Side-chain preferences of a nanobody modelled against RsfS

A loop phenylalanine lay at one side of the site examined on RsfS, the ribosomal silencing factor of Gammaproteobacteria. The site also took in helical residues and a stretch of sheet mixing hydrophobic and acidic side chains. All structures and outcomes below came from a structural model and remain unverified predictions.

Target sequence: MTKLLTAAELKDLALASIEELKAQDITVLDVRGKASFTDFMIVASGTSDRHLKAMSNQIHIDAKAAGNPPLSTEGEDTRNWILVDLGDVIVHLMRPEVREMYEIEKLWRIGGNMRTSNHSA

Starting nanobody: QVQLVESGGGLVQAGGSLRLSCAVSGRTSRIITVGWFRQAPGKEREFVAGISLIDGTTYVADSAKGRFTISRDNAKNSVYLQMDSLKPEDTALYYCAASAVSLYNFRRSISNIDYWGQGTQVTVSS

Structure prediction before any mutation:
Amino acid sequence: MTKLLTAAELKDLALASIEELKAQDITVLDVRGKASFTDFMIVASGTSDRHLKAMSNQIHIDAKAAGNPPLSTEGEDTRNWILVDLGDVIVHLMRPEVREMYEIEKLWRIGGNMRTSNHSA
Amino acid sequence: QVQLVESGGGLVQAGGSLRLSCAVSGRTSRIITVGWFRQAPGKEREFVAGISLIDGTTYVADSAKGRFTISRDNAKNSVYLQMDSLKPEDTALYYCAASAVSLYNFRRSISNIDYWGQGTQVTVSS
């Protein structure tokens, strides 16, 4: 039986999937203690809509084979932004222009918009 | 930093319709999901409907499926909840909500919500 991956192992699996397809400008964010819904976020750029979709498909294939099929995917038809949710890892695959427009990695690098755990409520 | 202002609540008879609006302003580059929660007296706040700002995908809670529709108007930076075939059990304070999380996570826990509106009351008489 396939053993369940740790969050770190799942992160490495997702990284390997997109690195095999030559994802660009990969950023890995450790959001444990900053977000309650996941442990790691990966943000990466793609050179085309087909590149983004290919990376998303590779993550799906590899995560399913490891016993951790994606919980959800958003944006597969947008051509510019795909979000793959693996539970302990969330992967954002973006065209560079969309990545600059949205501040996802800046939000989570600085500590995120965490609900009151760090701000005496 | 993100401000949410609801409108459109009120008193309506069972079977009627209302349209709620949520005007979204401020630093919207940090949100990827907007939606609605509601809280009836003595009950916990519960998810009603949400829309992904990534791809426009929507999700409506089972209790409202087929009766409520969520939509957005990017030009007005507004999100709408069209409520049809209203029932007395829909009576609640309705909150607009926004978050930097996916629609999947948005609908699963109120702890995932970053911003809340002040709420607008919907009362459905029998």

Numbering was sequential along each chain and followed no antibody scheme. All mutations were in the nanobody, and each mutant was built from and compared with the running best, initially the starting design.

1. R30A in CDR1, with A100P and V101G in CDR3, was predicted to stabilize the complex and became the running best. As the pose shifted, R27 and position 30 traded salt bridges with target E103 for packing against L107. P100 settled against target F37 and W108, whereas alanine had only grazed L107 and W108, and G101 kept little of valine's contact with F37. Nonpolar packing may have outweighed the lost charge pairs, but no single mutation could be credited.

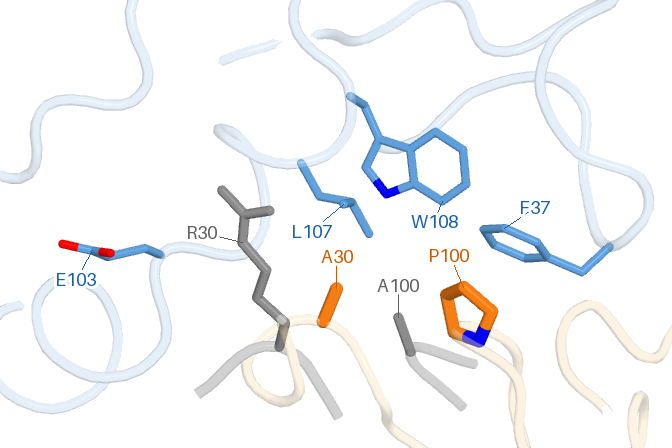
R30A and A100P near target F37, E103, L107 and W108, with old side chains gray, new ones orange and target residues blue. The close-ups each come from a single predicted structure, whose polar contacts are dashed; the discussion ignores those that don't recur across predictions.

2. S29Y in CDR1 left predicted binding about the same and was not kept. Serine had touched target Y102 and hydrogen-bonded to its backbone. Tyrosine lay against target K106 and L107 instead, while nanobody R27 lost L107, suggesting a roughly even exchange.

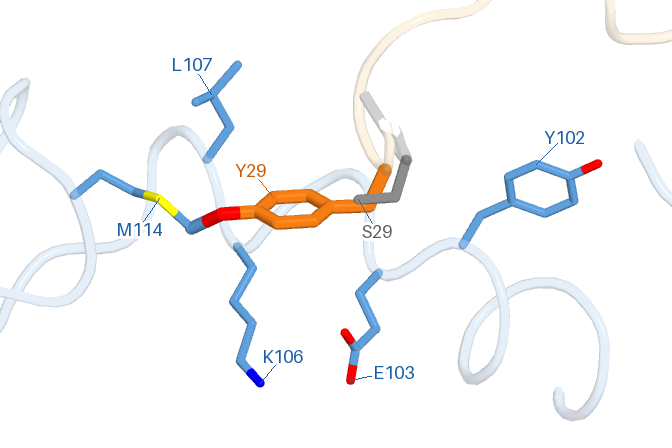
S29Y with target Y102, E103, K106 and L107.

3. L103V in CDR3 was expected to hurt and was discarded. The backbone hydrogen bond to target E74 survived, but nanobody I54 lost contact with E74 and the like-charged D55 drew close to it. Valine's branching near the backbone may have disturbed the loop, though the contacts gave no firm explanation.

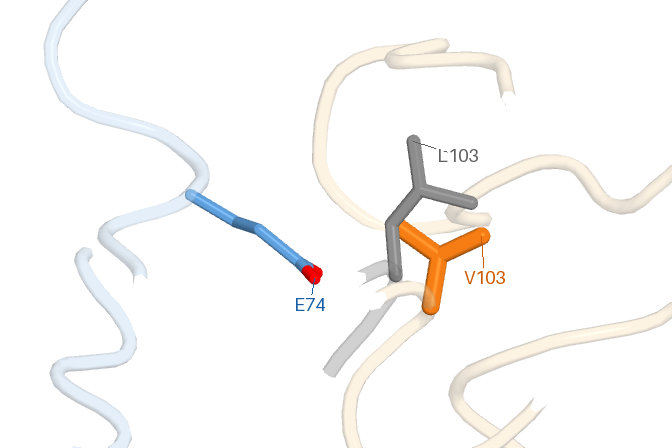
L103V beside target E74.

4. With Y104L in CDR3, the nanobody was predicted to bind more weakly, so tyrosine stayed. Both side chains rested against L71 and S72 of a target strand, although nanobody I54 again lost E74. A flat aromatic ring may have covered this surface better than a branched aliphatic group.

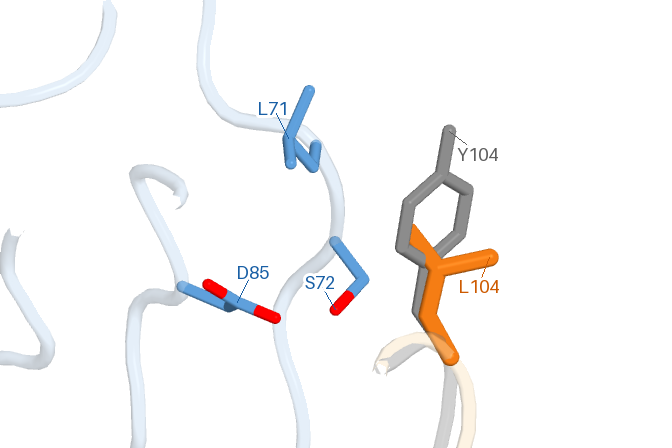
Y104L with target L71, S72 and D85.

5. G101I in CDR3 was predicted to destabilize the complex and was dropped. Glycine had only brushed target F37 and I90. Isoleucine pressed against F37, but the pose moved, and CDR1 lost its R27 contact with target L107 and its S29 hydrogen bond to target Y102. The added bulk apparently reseated the whole nanobody.

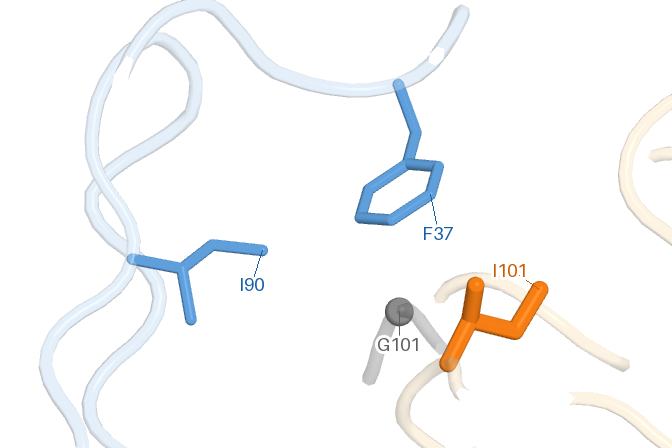
G101I facing target F37 and I90.

6. The CDR2 mutant D55M was expected to be a much weaker binder and was set aside. Aspartate had lain against target E74 and G75, hydrogen-bonding to the G75 backbone. Methionine kept contact with G75 and reached D77, but lost the bond and E74. A long, nonpolar chain may have been poorly suited to this acidic loop.

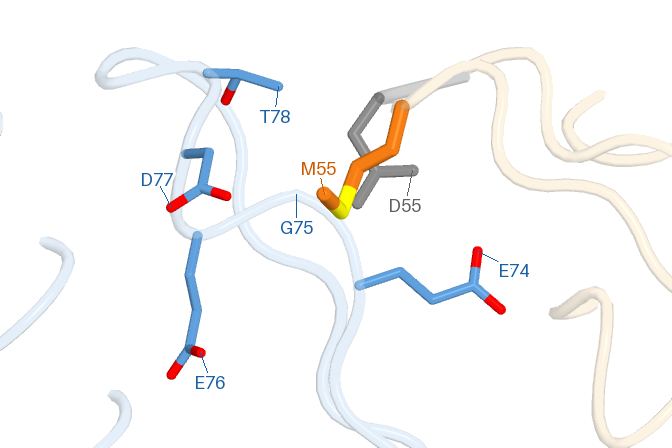
D55M alongside target E74, G75, D77 and T78.

7. I32L in CDR1 was expected to hurt and was not retained. Isoleucine had contacted target W81 and H92, whereas leucine reached only W81, and nanobody D55 moved near the like charge of target E74. The two isomers being similarly hydrophobic, shape probably made the difference.

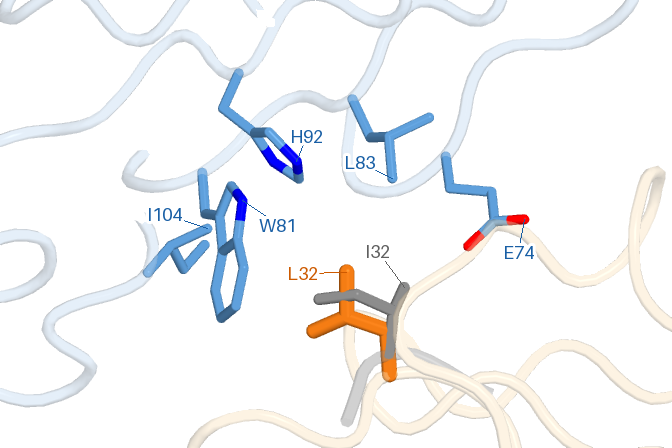
I32L among target E74, W81, L83, H92 and I104.

8. N112T in CDR3 was predicted to bind more tightly and was carried forward as the running best. Asparagine had scarcely met target S36 and F37. Threonine nestled against both, and its backbone formed a hydrogen bond with S36. The compact side chain seemingly let this segment sit closer, outweighing the contacts that nanobody N105 and S111 lost with the same loop.

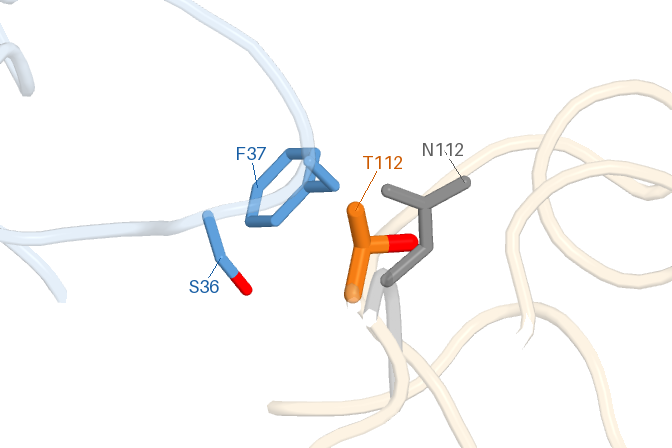
N112T at target S36 and F37.

9. Together, P100V, Y104R and T112D in CDR3 were predicted to destabilize the complex greatly, and none was kept. V100 added target L107 to its F37 and W108 contacts, and R104 formed a salt bridge with target D85 while still touching L71 and S72. However, D112 retained only a hydrogen bond to target S36, and nanobody S102 lost its bond and packing with D85. Blame could not be apportioned, but the new salt bridge did not rescue the combination.

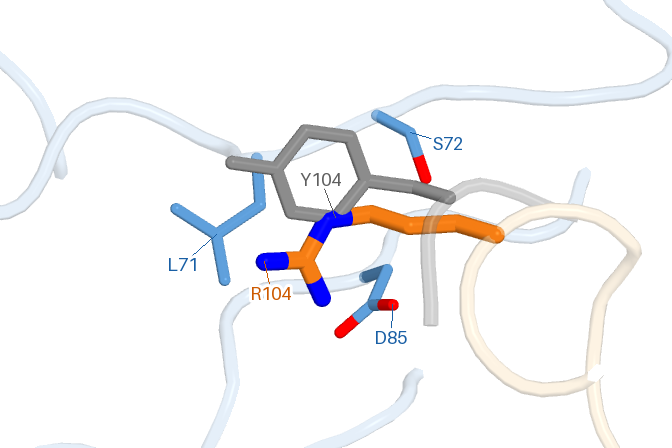
Y104R with target L71, S72 and D85.

10. G101V, which restored the starting residue, was expected to hurt greatly, so glycine remained. Valine gained packing against target F37, but the pose shifted, nanobody P100 lost F37, and S102 left target D85 for L83. As with isoleucine, a branched side chain here seemed to keep its neighbors from their preferred places.

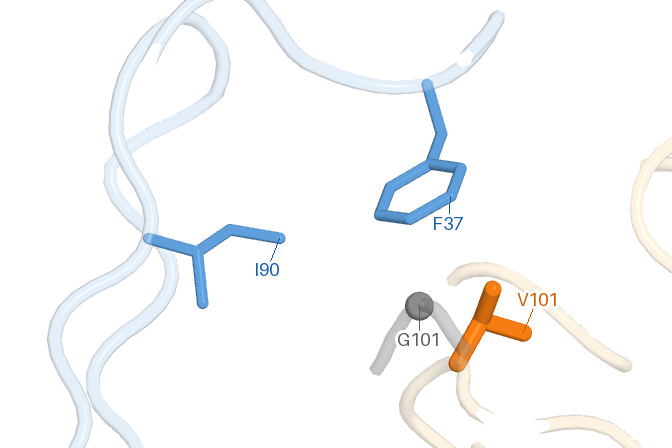
G101V facing target F37 and I90.

11. P100V alone was predicted to bind far more weakly and was discarded. Valine kept proline's contacts with target F37 and W108 and added L107, yet nanobody S102 lost packing against target D85, as did T112 against S36. Proline's ring restricts the backbone and may have held CDR3 in a shape that served these other contacts.

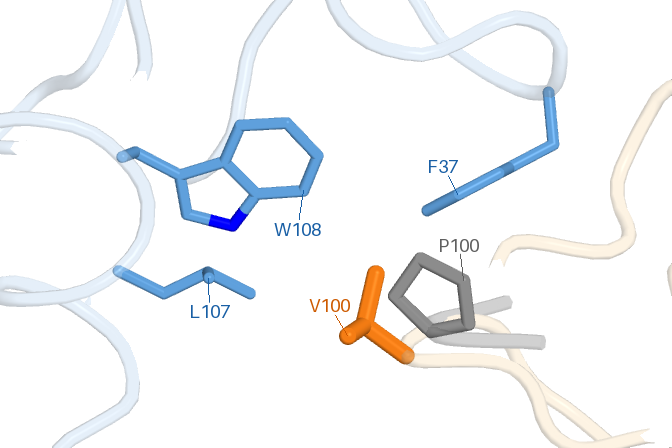
P100V with target F37, L107 and W108.

12. P100Y was expected to be a weaker binder and was also dropped. Tyrosine likewise spanned target F37, L107 and W108, but nanobody T112 lost both its hydrogen bond and its packing with target S36, and S102 no longer lay against D85. Extra aromatic surface apparently could not replace proline's hold on the loop.

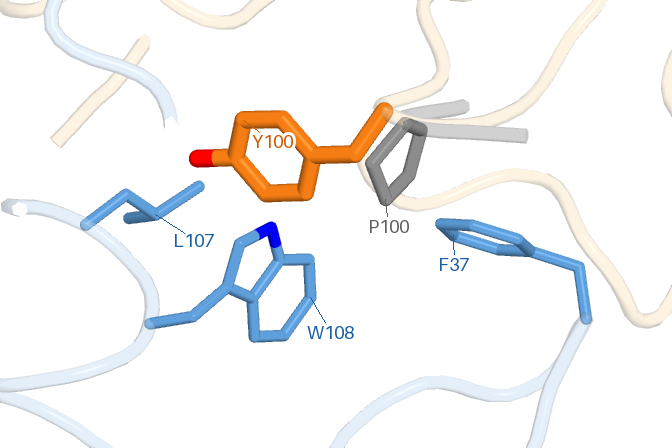
P100Y with target F37, L107 and W108.

13. A large destabilization was predicted for P100I, and proline stayed. Isoleucine touched target F37, W108 and R115, while nanobody T112 again came away from target S36 and S102 lost packing with D85. These recurring losses suggested that loop geometry mattered more at position 100 than hydrophobic size.

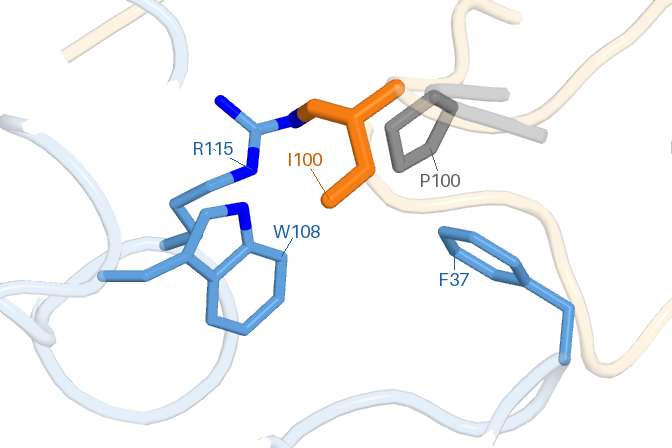
P100I with target F37, W108 and R115.

14. S52K in CDR2 was expected to hurt severely and was not adopted. Serine had hydrogen-bonded to target E74, whereas the mutant could not be placed reliably on the target. Lysine offered a complementary charge but may have been too long for the space, an idea that could not be checked without a pose.

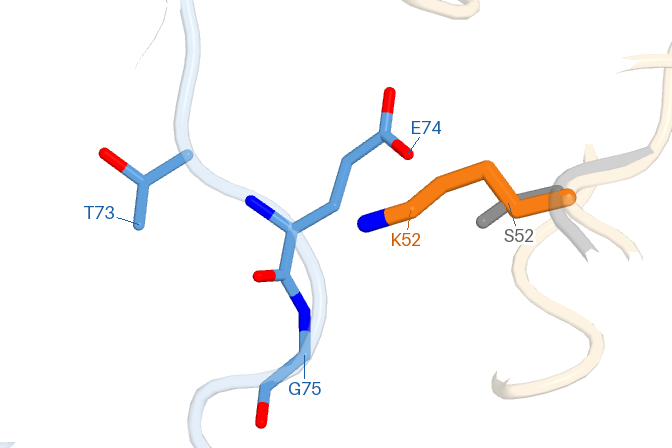
S52K laid onto the earlier design's pose, near target T73, E74 and G75.

15. Combining S52H in CDR2 with P100L and L103F in CDR3 was predicted to give far weaker binding, and the running best stood. The original residues had hydrogen-bonded to target E74 (S52 and the L103 backbone) or rested against F37 and W108 (P100). No dependable pose emerged with the bulkier replacements, so their separate effects remained unknown.

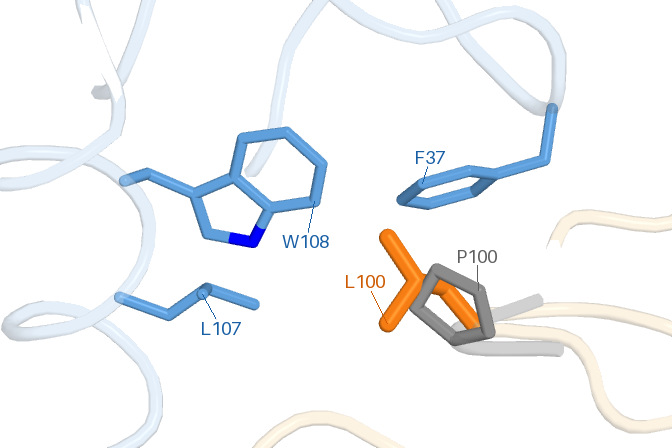
P100L laid onto the earlier design's pose, near target F37, L107 and W108.

16. I32L, now on the background carrying T112, was predicted to bind more weakly and was left out. Isoleucine had bridged target W81 and L83, but leucine held only W81, and nanobody D55 once more approached target E74. The repeat supported a preference for isoleucine's shape against this sheet.

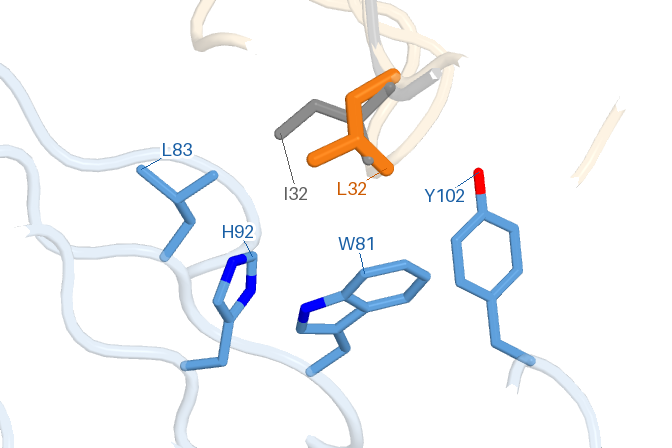
I32L among target W81, L83, H92 and Y102.

17. I31A in CDR1 was expected to help, and this mutant became the running best. Neither side chain touched the target consistently. Elsewhere, nanobody T28 gained contact with target Y102, S29 with I104, and L53 with W81. The benefit was presumably indirect, with the smaller residue letting CDR1 and nearby CDR2 settle closer.

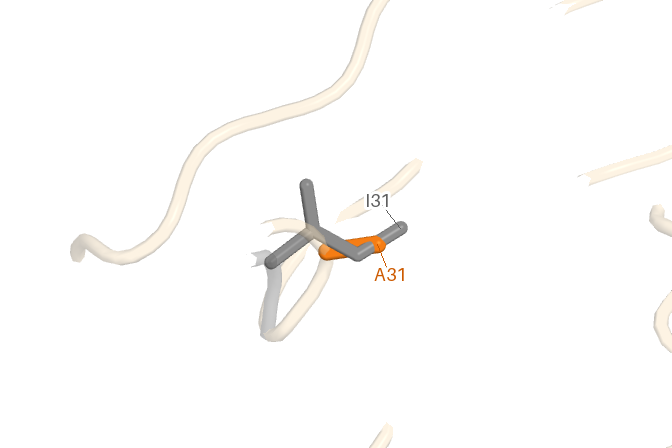
I31A, with no target residue close enough to be drawn.

18. D55P in CDR2 made little predicted difference, and aspartate was kept. Proline gave up the contacts with target E74 and G75, including the hydrogen bond, but removed the like-charge pairing and touched T78. Nanobody T57 gained target E74, while I32 lost W81. The G75 bond was thus apparently dispensable, and its loss alone was unlikely to explain the methionine result.

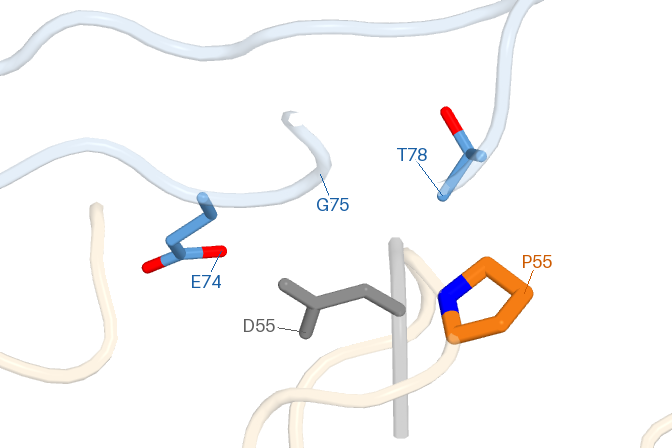
D55P with target E74, G75 and T78.

The best design overall was mutant 17, which carried R30A, I31A, A100P, V101G and N112T. It had a confidently modelled interface and was predicted to bind far more tightly than the starting nanobody.

Final nanobody: QVQLVESGGGLVQAGGSLRLSCAVSGRTSAAITVGWFRQAPGKEREFVAGISLIDGTTYVADSAKGRFTISRDNAKNSVYLQMDSLKPEDTALYYCAASPGSLYNFRRSISTIDYWGQGTQVTVSS

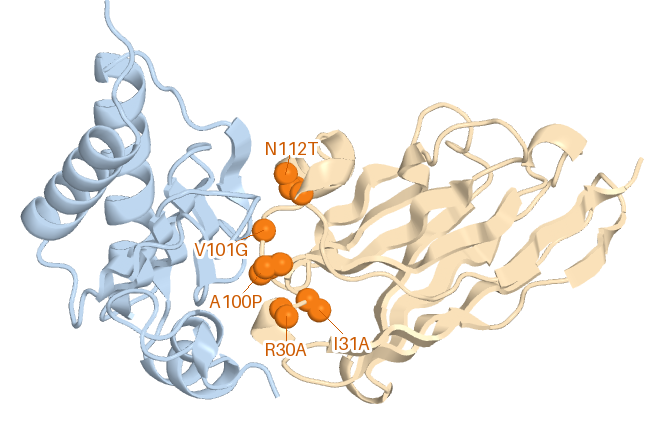
The final complex, with the target pale blue, the nanobody pale orange and side chains that differ from the start as orange spheres.

For this target, the predictions favored a closely fitted CDR3, with proline at 100 against target F37, L107 and W108, glycine at 101, and threonine at 112 against target S36 and F37. They also favored keeping leucine at 103 and tyrosine at 104, the latter over target L71 and S72. Nanobody S102 hydrogen-bonded to target D85, though it was never varied. Target W81 was best served by isoleucine at 32, supported by nanobody L53 and I54, and target E74 by a small hydrogen-bonding serine at 52. Alanine at 31 appeared to help CDR1 meet the target's helical Y102 and I104, and position 55 accepted aspartate or proline.

The predictions argued against replacing P100, adding branched bulk at 101, or placing leucine at 32, lysine at 52 or methionine at 55. An extra hydrophobic contact or salt bridge was no assurance of tighter predicted binding when neighboring residues lost their places.